# Mutating a minibinder against a stress-response A/B barrel protein

The target was a stress-response A/B barrel domain-containing protein from leotiomyceta, possibly a single domain of it.

Target sequence: MAIYHVVLTLAVLFKLKPNVPQQSIDEMRAAGKAMLGVVPGLRSFEFGSPLASTAHRAQGFDLGLIAVLDTEADVLAYGPHPAHQAVNKIREAVAAETLAYDLEVPDVA

Starting binder sequence: DEFKKERRKLAKEAIKELRKAKSEKEDEKVMEKYYKKFEKIFKKNPEHGEKISEKLVEVLFTALYIVAKESKSEEDAIKKGLNVADILFN

Predicted starting complex, target first:
């Protein structure tokens, strides 16, 4: 008998403000990665730019992140979590627009 | 390098003291103490001081507080806290 488990995959895309220094983007990447081992249930965190060969599909979004969390409860706690809020202050300084799309993904091998 | 050794020593000490603190007032005193110590090592290592933003320091101290209070053992808290500092400043 199979028991289906889902994980939550948070996809967040950003359009940058004008003239954002590369240092600020690097800081956001480092701060996001530093949440691993600190935020409960955060399984992985990836941060990057659109792939150059397909970037024409990105509709003007400059950066994206993928965060995987174990449970819905972990997702609900993630937003207000102090570690995430500290990272969010960096995001607010660099992002003009944010699009968030949270996915329920089957946790199968 | 010497900067990495100093920041790791300070992070370890901060975690140890935060785990001993028994009130919000004690927590605040420990955090202020180590924030000042951390500022001093950046001033002593000027090649790193201009690289470090105030927001990144806030991320560091928020994480140190969390791992100190929520980890089940001092050893685990220190492991996580040193990892955070290395990610942020390496």
């Amino acid at each position: 008998m199979a028991i289906y488990h889902v994980v939550l995959t948070l996809a967040v895309l950003f359009k940058l403000k004008p003239n954002v220094p590369q240092q600020s983007i690097d800081e956001m990447r480092a701060a996001g990665k530093a949440m691993l081992g600190v935020v409960p249930g955060l399984r992985s965190f990836e941060f990057g730019s659109p792939l150059a060969s397909t970037a024409h599909r990105a509709q003007g979004f400059d950066l994206g992140l993928i965060a995987v969390l174990d449970t819905e409860a972990d997702v609900l706690a993630y937003g207000p979590h102090p570690a995430h809020q500290a990272v969010n202050k960096i995001r607010e300084a660099v992002a003009a627009e944010t699009l968030a799309y949270d996915l329920e993904v089957p946790d199968v091998a | 390098d010497e900067f990495k050794k100093e920041r790791r020593k300070l992070a370890k000490e901060a975690i140890k003291e935060l785990r001993k603190a028994k009130s919000e007032k004690e927590d605040e005193k420990v955090m202020e103490k180590y924030y000042k110590k951390f500022e001093k090592i950046f001033k002593k290592n000027p090649e790193h001081g201009e690289k470090i933003s105030e927001k990144l320091v806030e991320v560091l101290f928020t994480a140190l507080y969390i791992v100190a209070k929520e980890s089940k053992s001092e050893e685990d808290a220190i492991k996580k806290g040193l990892n955070v500092a290395d990610i942020l400043f390496n």

Every structure and binding effect described here was computed, not measured.

## 1. N45Y/K80A

With the starting sequence as the baseline, N45Y/K80A sharply lowered predicted affinity. The binder's N45, in a loop, had made no lasting contact, and its K80, in helix 4, had only grazed target G37. The mutant could not be placed reliably on the target. Such sparse contacts did not explain so large a loss, and the starting design remained the parent sequence.

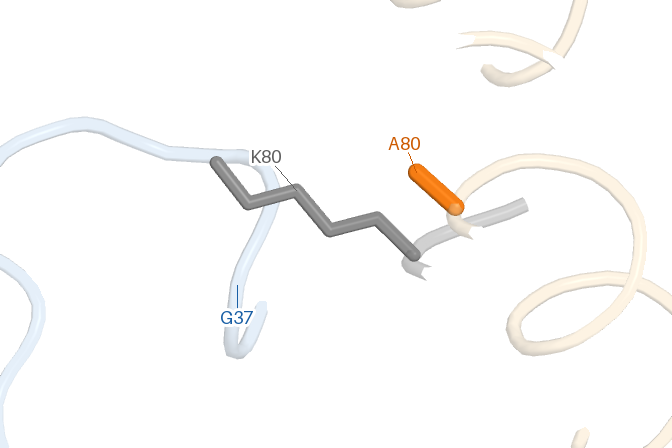
K80A near target G37, with the old side chain in gray, the new one in orange and the target in blue. The close-ups each come from a single predicted structure, whose polar contacts are dashed; the discussion ignores those that don't recur across predictions.

## 2. K55D/K80G

The binder bearing K55D/K80G was predicted to fall far short of the parent sequence. K55, in binder helix 3, had rested against target K89 and I90, whereas the mutant had no dependable binding mode. Aspartate lacks the long hydrocarbon stem that probably made that contact, and glycine at binder position 80 may have loosened helix 4. Either could have caused the loss, and neither was kept.

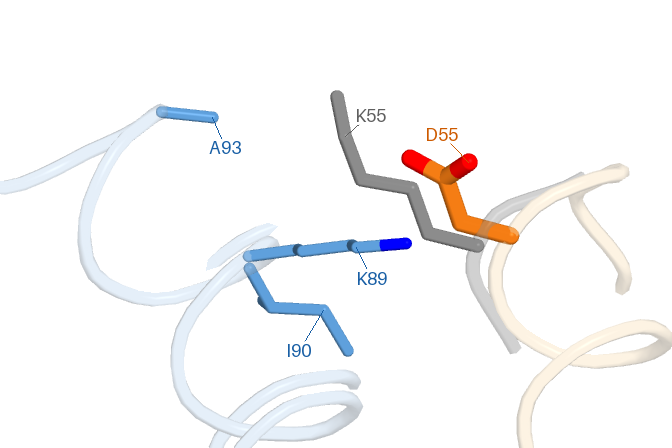
K55D, superimposed on the parent's pose, with target K89, I90 and A93.

## 3. T62V/A63N

In a word, the prediction for T62V/A63N was better. In binder helix 3, T62 had lain against target P82, and V62 reached A86 as well. The binder's A63 had met target V38, while N63 only brushed A34, V38 and A83. Elsewhere, binder V67 gained contact with target V38, binder K55 and E58 stopped packing against target K89, and binder V59 lost target A86.

New nonpolar contacts may have outweighed the losses, but neither mutation could be credited alone. This mutant became the parent sequence.

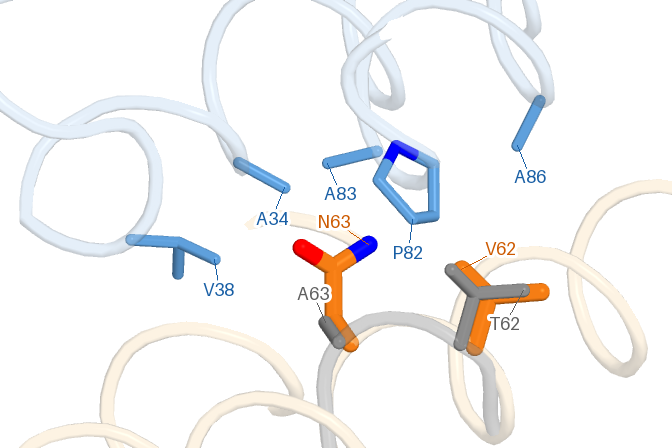
T62V/A63N with target A34, V38, P82, A83 and A86.

## 4. I66D/V67R

Relative to the parent sequence, I66D/V67R greatly reduced modelled affinity. In binder helix 3, I66 had nestled among target V38, H81, P82 and A83, with its neighbour V67 also covering V38. No trustworthy complex emerged for the mutant, which was discarded. Charged groups are costly to take out of water, and this largely nonpolar patch probably offered little in return.

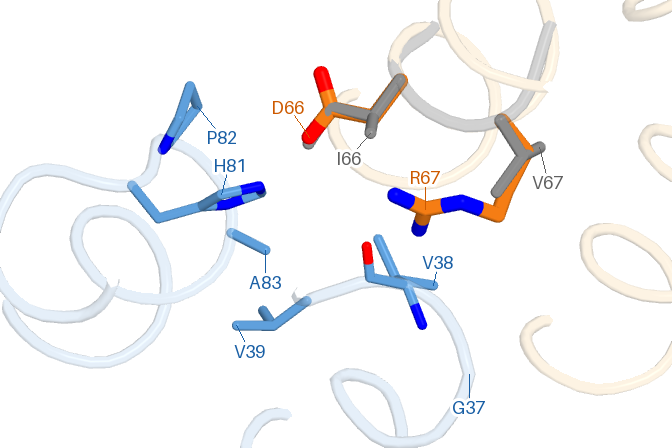
I66D/V67R, superimposed on the parent's pose, with target residues including V38, H81, P82 and A83.

## 5. L56N/V59L

The L56N/V59L mutant badly underperformed the parent sequence in the predictions. From binder helix 3, L56 had leaned on target E27 and V59 on target A31, but the mutant's position on the target was uncertain. Asparagine may have removed useful nonpolar surface, or leucine may have been too large for the space beside A31. Both mutations were dropped.

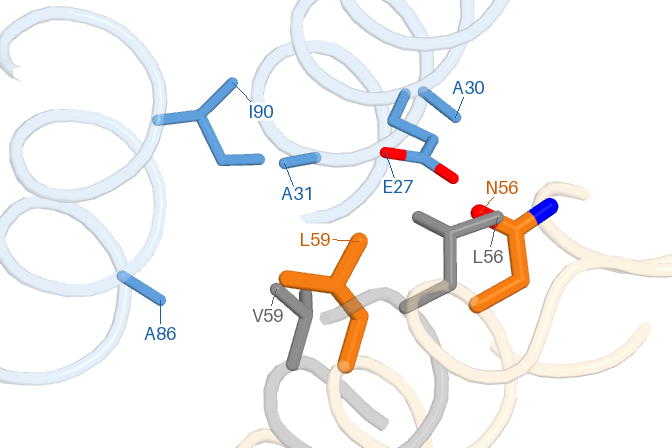
L56N/V59L with target E27, A30, A31, A86 and I90.

## 6. I66V/I87T

The predicted effect of I66V/I87T was best summed up as neutral. Binder V66, a carbon shorter than isoleucine, held on to target V38 and H81 but gave up P82 and A83. In binder helix 4, T87 met target K33 and A34, as I87 had. Both replacements branch at the beta carbon, like isoleucine, which may have preserved enough of the fit. With no clear gain, the parent sequence stood.

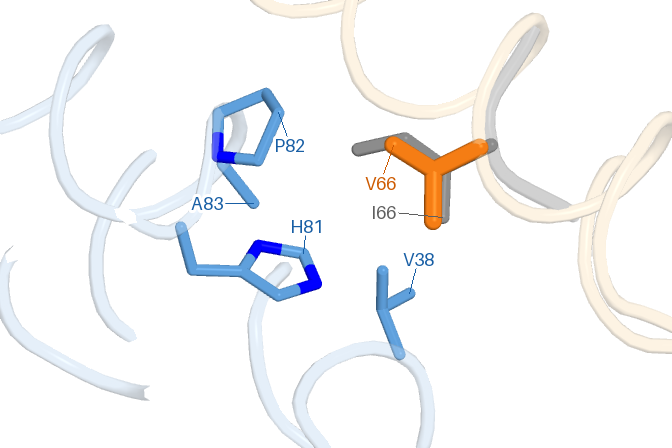
I66V with target V38, H81, P82 and A83.

## 7. S53H/N63W

Against the parent sequence, S53H/N63W caused a steep fall in computed affinity. The binder's loop residue S53 had formed a hydrogen bond with target E27, and its N63 had lightly touched target A34, V38 and A83. The mutant found no convincing placement and was set aside. Histidine may have been unable to reproduce serine's hydrogen bond, and tryptophan may have been bulky enough to hold helix 3 off the surface.

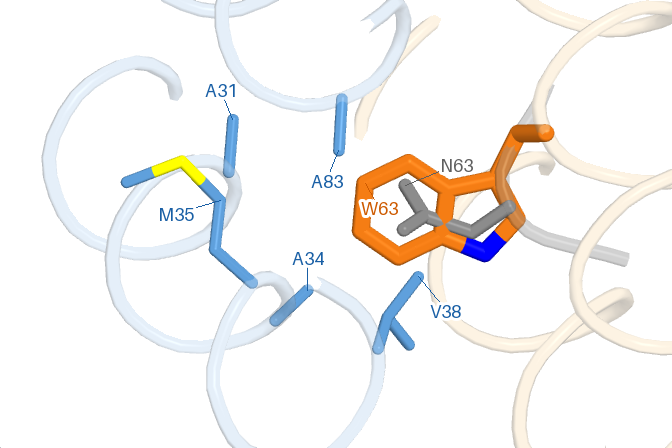
N63W with target A31, A34, M35, V38 and A83.

## 8. I66M/K80Q

The binder carrying I66M/K80Q was predicted to bind less well than the parent sequence. Its M66 retained target H81 and P82 but lost V38 and A83, while its Q80 settled against target G37, which lysine had only skimmed. Flexible, unbranched methionine may have filled the patch less well than isoleucine or valine, both of which reached V38. The glutamine's share was unknown, and neither mutation was retained.

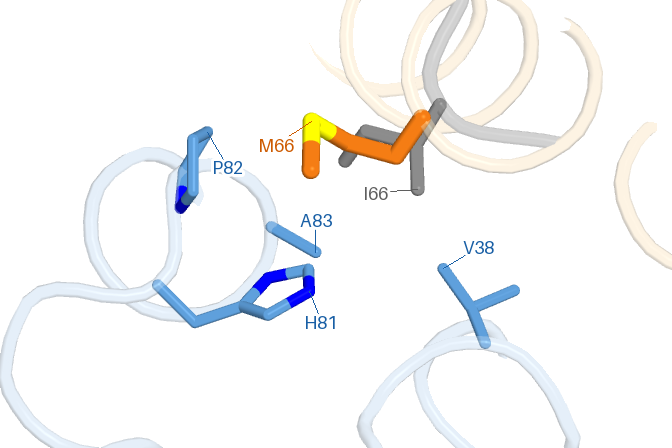
I66M with target V38, H81, P82 and A83.

## 9. I15V/E50K

I15V/E50K kept predicted affinity at about the level of the parent sequence. Binder position 15, in helix 1, had no persistent target contact with either side chain. Binder loop position 50 just brushed target Q23, whether as glutamate or lysine. Its charge therefore seemed to matter little, as might be expected at the rim of an interface. The parent sequence was unchanged.

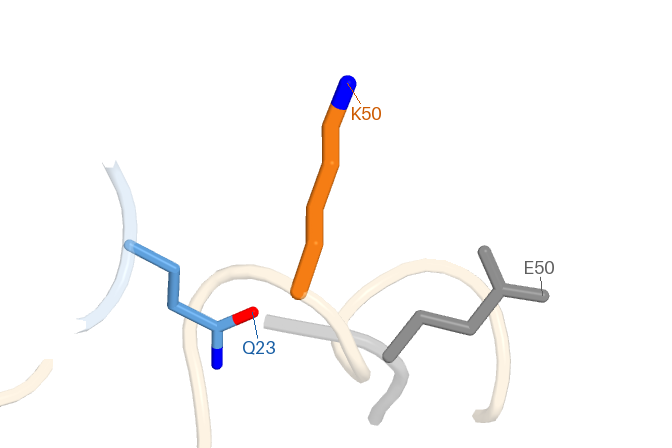
E50K with target Q23.

## 10. V59M/V62D

With V59M/V62D, the modelled binder fared far worse than the parent sequence. In binder helix 3, V59 had sat against target A31, and V62 against target P82 and A86. No reliable bound arrangement was found, and the mutant was dropped. Methionine, like leucine earlier, may have crowded position 59, while aspartate would have brought a charge against proline and alanine side chains unable to pair with it.

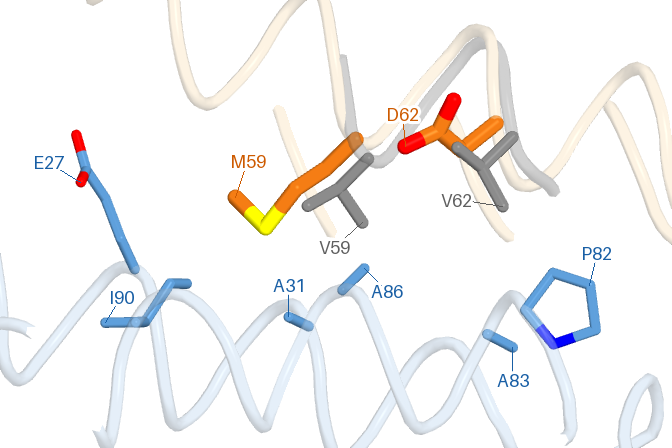
V59M/V62D with target residues including A31, P82 and A86.

## 11. E50K/N63P

The computed verdict on E50K/N63P was much worse. Binder E50 had made only glancing contact with target Q23, as had binder N63 with target A34, V38 and A83, yet the mutant could not be positioned with any certainty. Because E50K had been tolerated alongside I15V, proline was the likelier cause. It lacks the backbone hydrogen bond donor that a helix relies on and may have distorted helix 3. The parent sequence stayed in place.

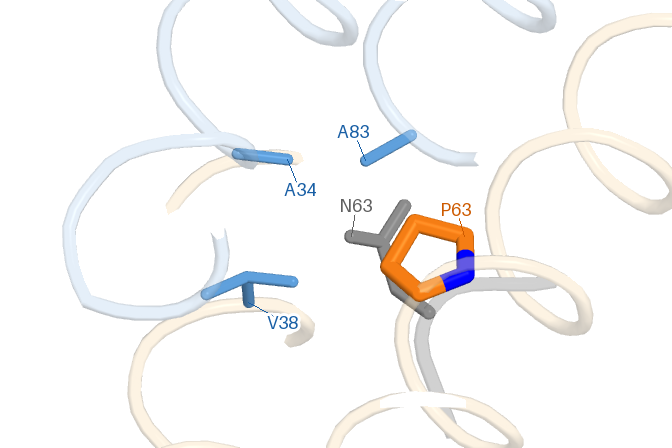
N63P with target A34, V38 and A83.

## 12. A14M/V62T

Compared with the parent sequence, A14M/V62T raised predicted affinity. Binder position 14, in helix 1, had no stable target contact before or after, and the restored T62 met target P82 and A86 just as valine had. The gains lay elsewhere: binder S53 added a backbone hydrogen bond with target E27, and binder K55 and E58 again lay against target K89.

Methionine might have adjusted the binder's internal packing, or threonine the seating of helix 3, but the pair did not separate these possibilities. This mutant became the parent sequence, carrying A14M/A63N relative to the start.

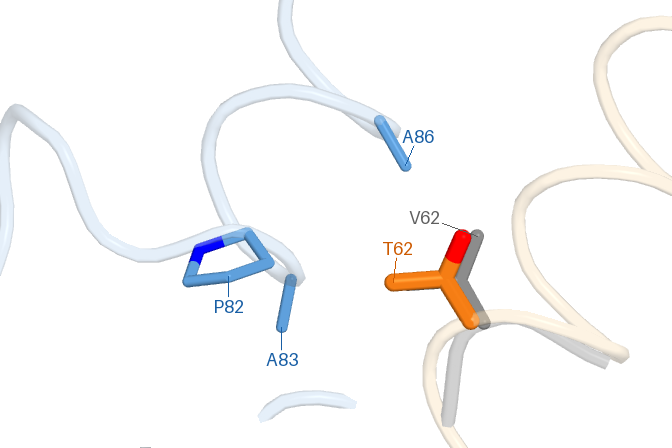
V62T with target P82, A83 and A86.

## 13. I66Y/L88K

The binder bearing I66Y/L88K trailed the parent sequence by a wide margin in predicted binding. Binder I66 had covered target V38, H81, P82 and A83, and L88, in binder helix 4, had covered target A30, A31 and A34. The mutant gave no credible complex and was not kept. Tyrosine was perhaps too large for the first patch, and lysine's charge poorly suited to the methyl groups of the second.

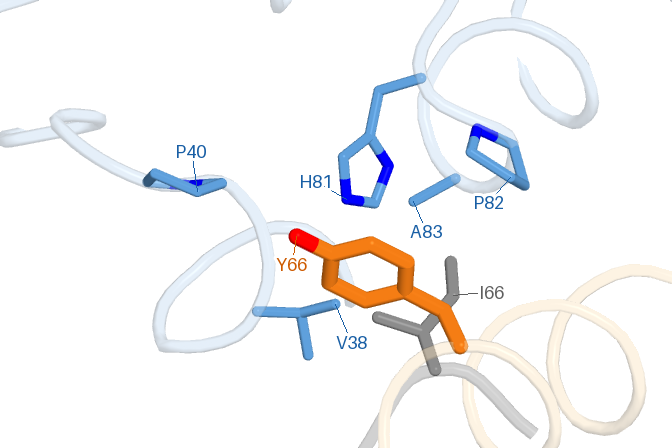
I66Y with target V38, P40, H81, P82 and A83.

## 14. L56I/E58W

Put in one word, the prediction for L56I/E58W was worse. In binder helix 3, I56 preserved leucine's contact with target E27. Binder E58 had both lain along target K89 and formed a salt bridge with it, whereas W58 met target A86 instead. Losing the charge pair was a plausible cause, although isoleucine's weaker preference for helices could also have contributed. Neither mutation went forward.

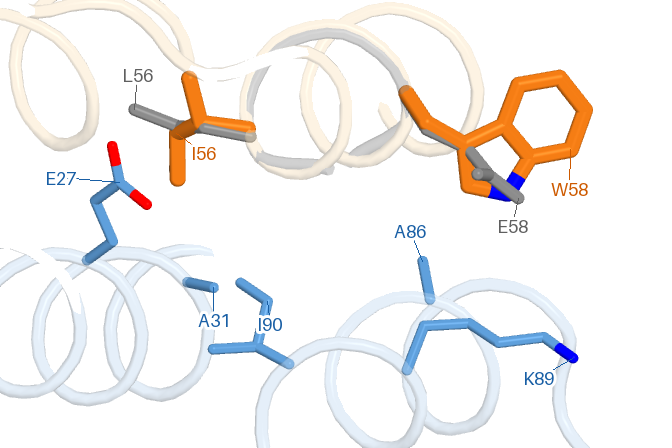
L56I/E58W with target E27, A31, A86, K89 and I90.

## 15. K51T/K80H

Taking the parent sequence as the baseline, K51T/K80H severely lowered expected affinity. The binder's loop residue K51 had made a backbone hydrogen bond with target Q23, and its K80 had scarcely reached target G37. The mutant had no well-defined binding mode and was discarded. Threonine may have reshaped the loop. Every mutant that replaced K80 had lost ground, hinting at a role its contacts did not reveal, but each also carried a second mutation.

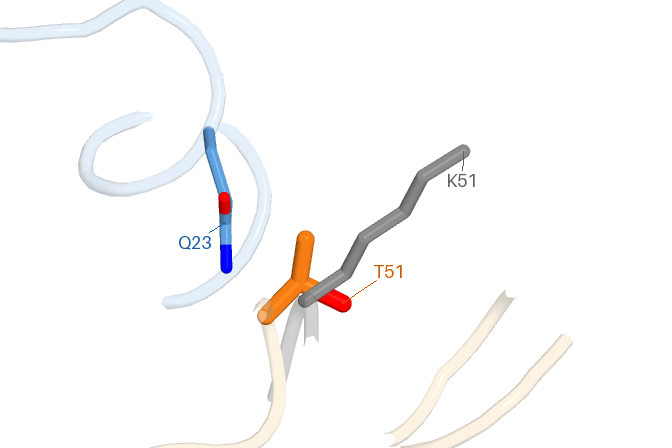
K51T, superimposed on the parent's pose, with target Q23.

## 16. K51R/I66A

The K51R/I66A mutant was predicted to underperform the parent sequence. Binder R51 lost the hydrogen bond with target Q23, and binder A66 only grazed target V38 and H81. The binder's S53 also lost its backbone hydrogen bond with target E27, and its K55 and V59 lost contact with target K89 and A86, respectively.

Binder E70 gained packing and a hydrogen bond with target H81, apparently without making up the difference. Alanine was probably too small for its patch, though the loop change may also have mattered. The parent sequence was retained.

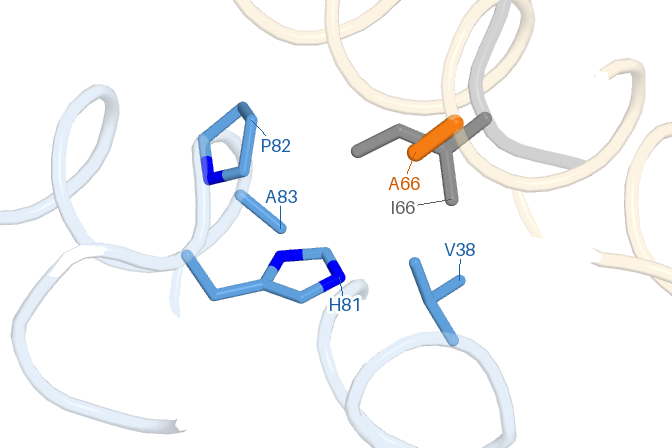
I66A with target V38, H81, P82 and A83.

## 17. K55L/I87T

In short, K55L/I87T was predicted to be better. L55, in binder helix 3, lay against target K89 and I90, as lysine had. T87, in binder helix 4, kept target K33 and A34 but lost A30. Leucine plausibly supplied nonpolar contact without putting a positive charge beside target K89. I87T had earlier been part of a neutral pair, which pointed toward K55L without isolating it. Both mutations were carried forward.

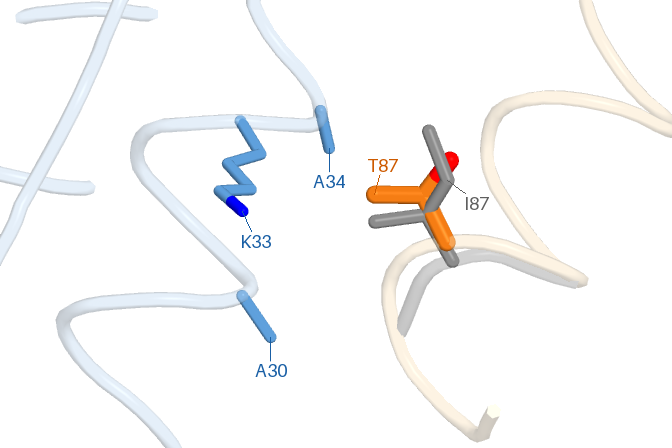
I87T with target A30, K33 and A34.

## The final design and what the target favored

The best design carried A14M/K55L/A63N/I87T. It was predicted to bind far better than the starting sequence, and its interface was modelled with confidence.

Final binder sequence: DEFKKERRKLAKEMIKELRKAKSEKEDEKVMEKYYKKFEKIFKKNPEHGEKISELLVEVLFTNLYIVAKESKSEEDAIKKGLNVADTLFN

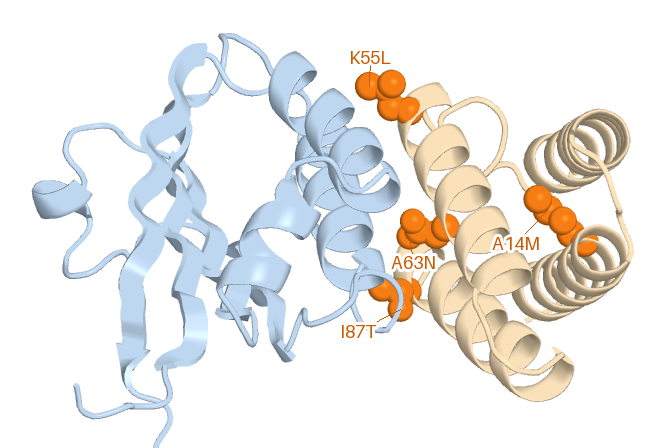
The whole final complex, with the target in pale blue, the binder in pale orange and the side chains that differ from the start as orange spheres.

Because mutations came in pairs, preferences at single positions remained inferences. The predictions favored medium-sized aliphatic side chains along binder helices 3 and 4. Binder I66 covered target V38, H81 and A83, with its neighbour V67 sharing V38, and valine also appeared acceptable at position 66. Binder V59 fitted against target A31 and A86, and binder L88 against target A30, A31 and A34. Beta-branched residues served at binder position 62 (threonine or valine, against target P82) and position 87 (threonine or isoleucine, against target K33 and A34).

Around this core, the predictions favored binder L55 against target K89 and I90, binder L56 against target E27, and an acidic residue at binder position 58 to pair with target K89. The binder's loop residues K51 and S53 supplied hydrogen bonds with target Q23 and E27, respectively.

The predictions argued against introducing charge at binder positions 62, 66, 67 and 88, or aspartate at 55. They also disfavored larger side chains at 59, tiny, unbranched or aromatic ones at 66, tryptophan or proline at 63 and, more tentatively, replacing the binder's K80.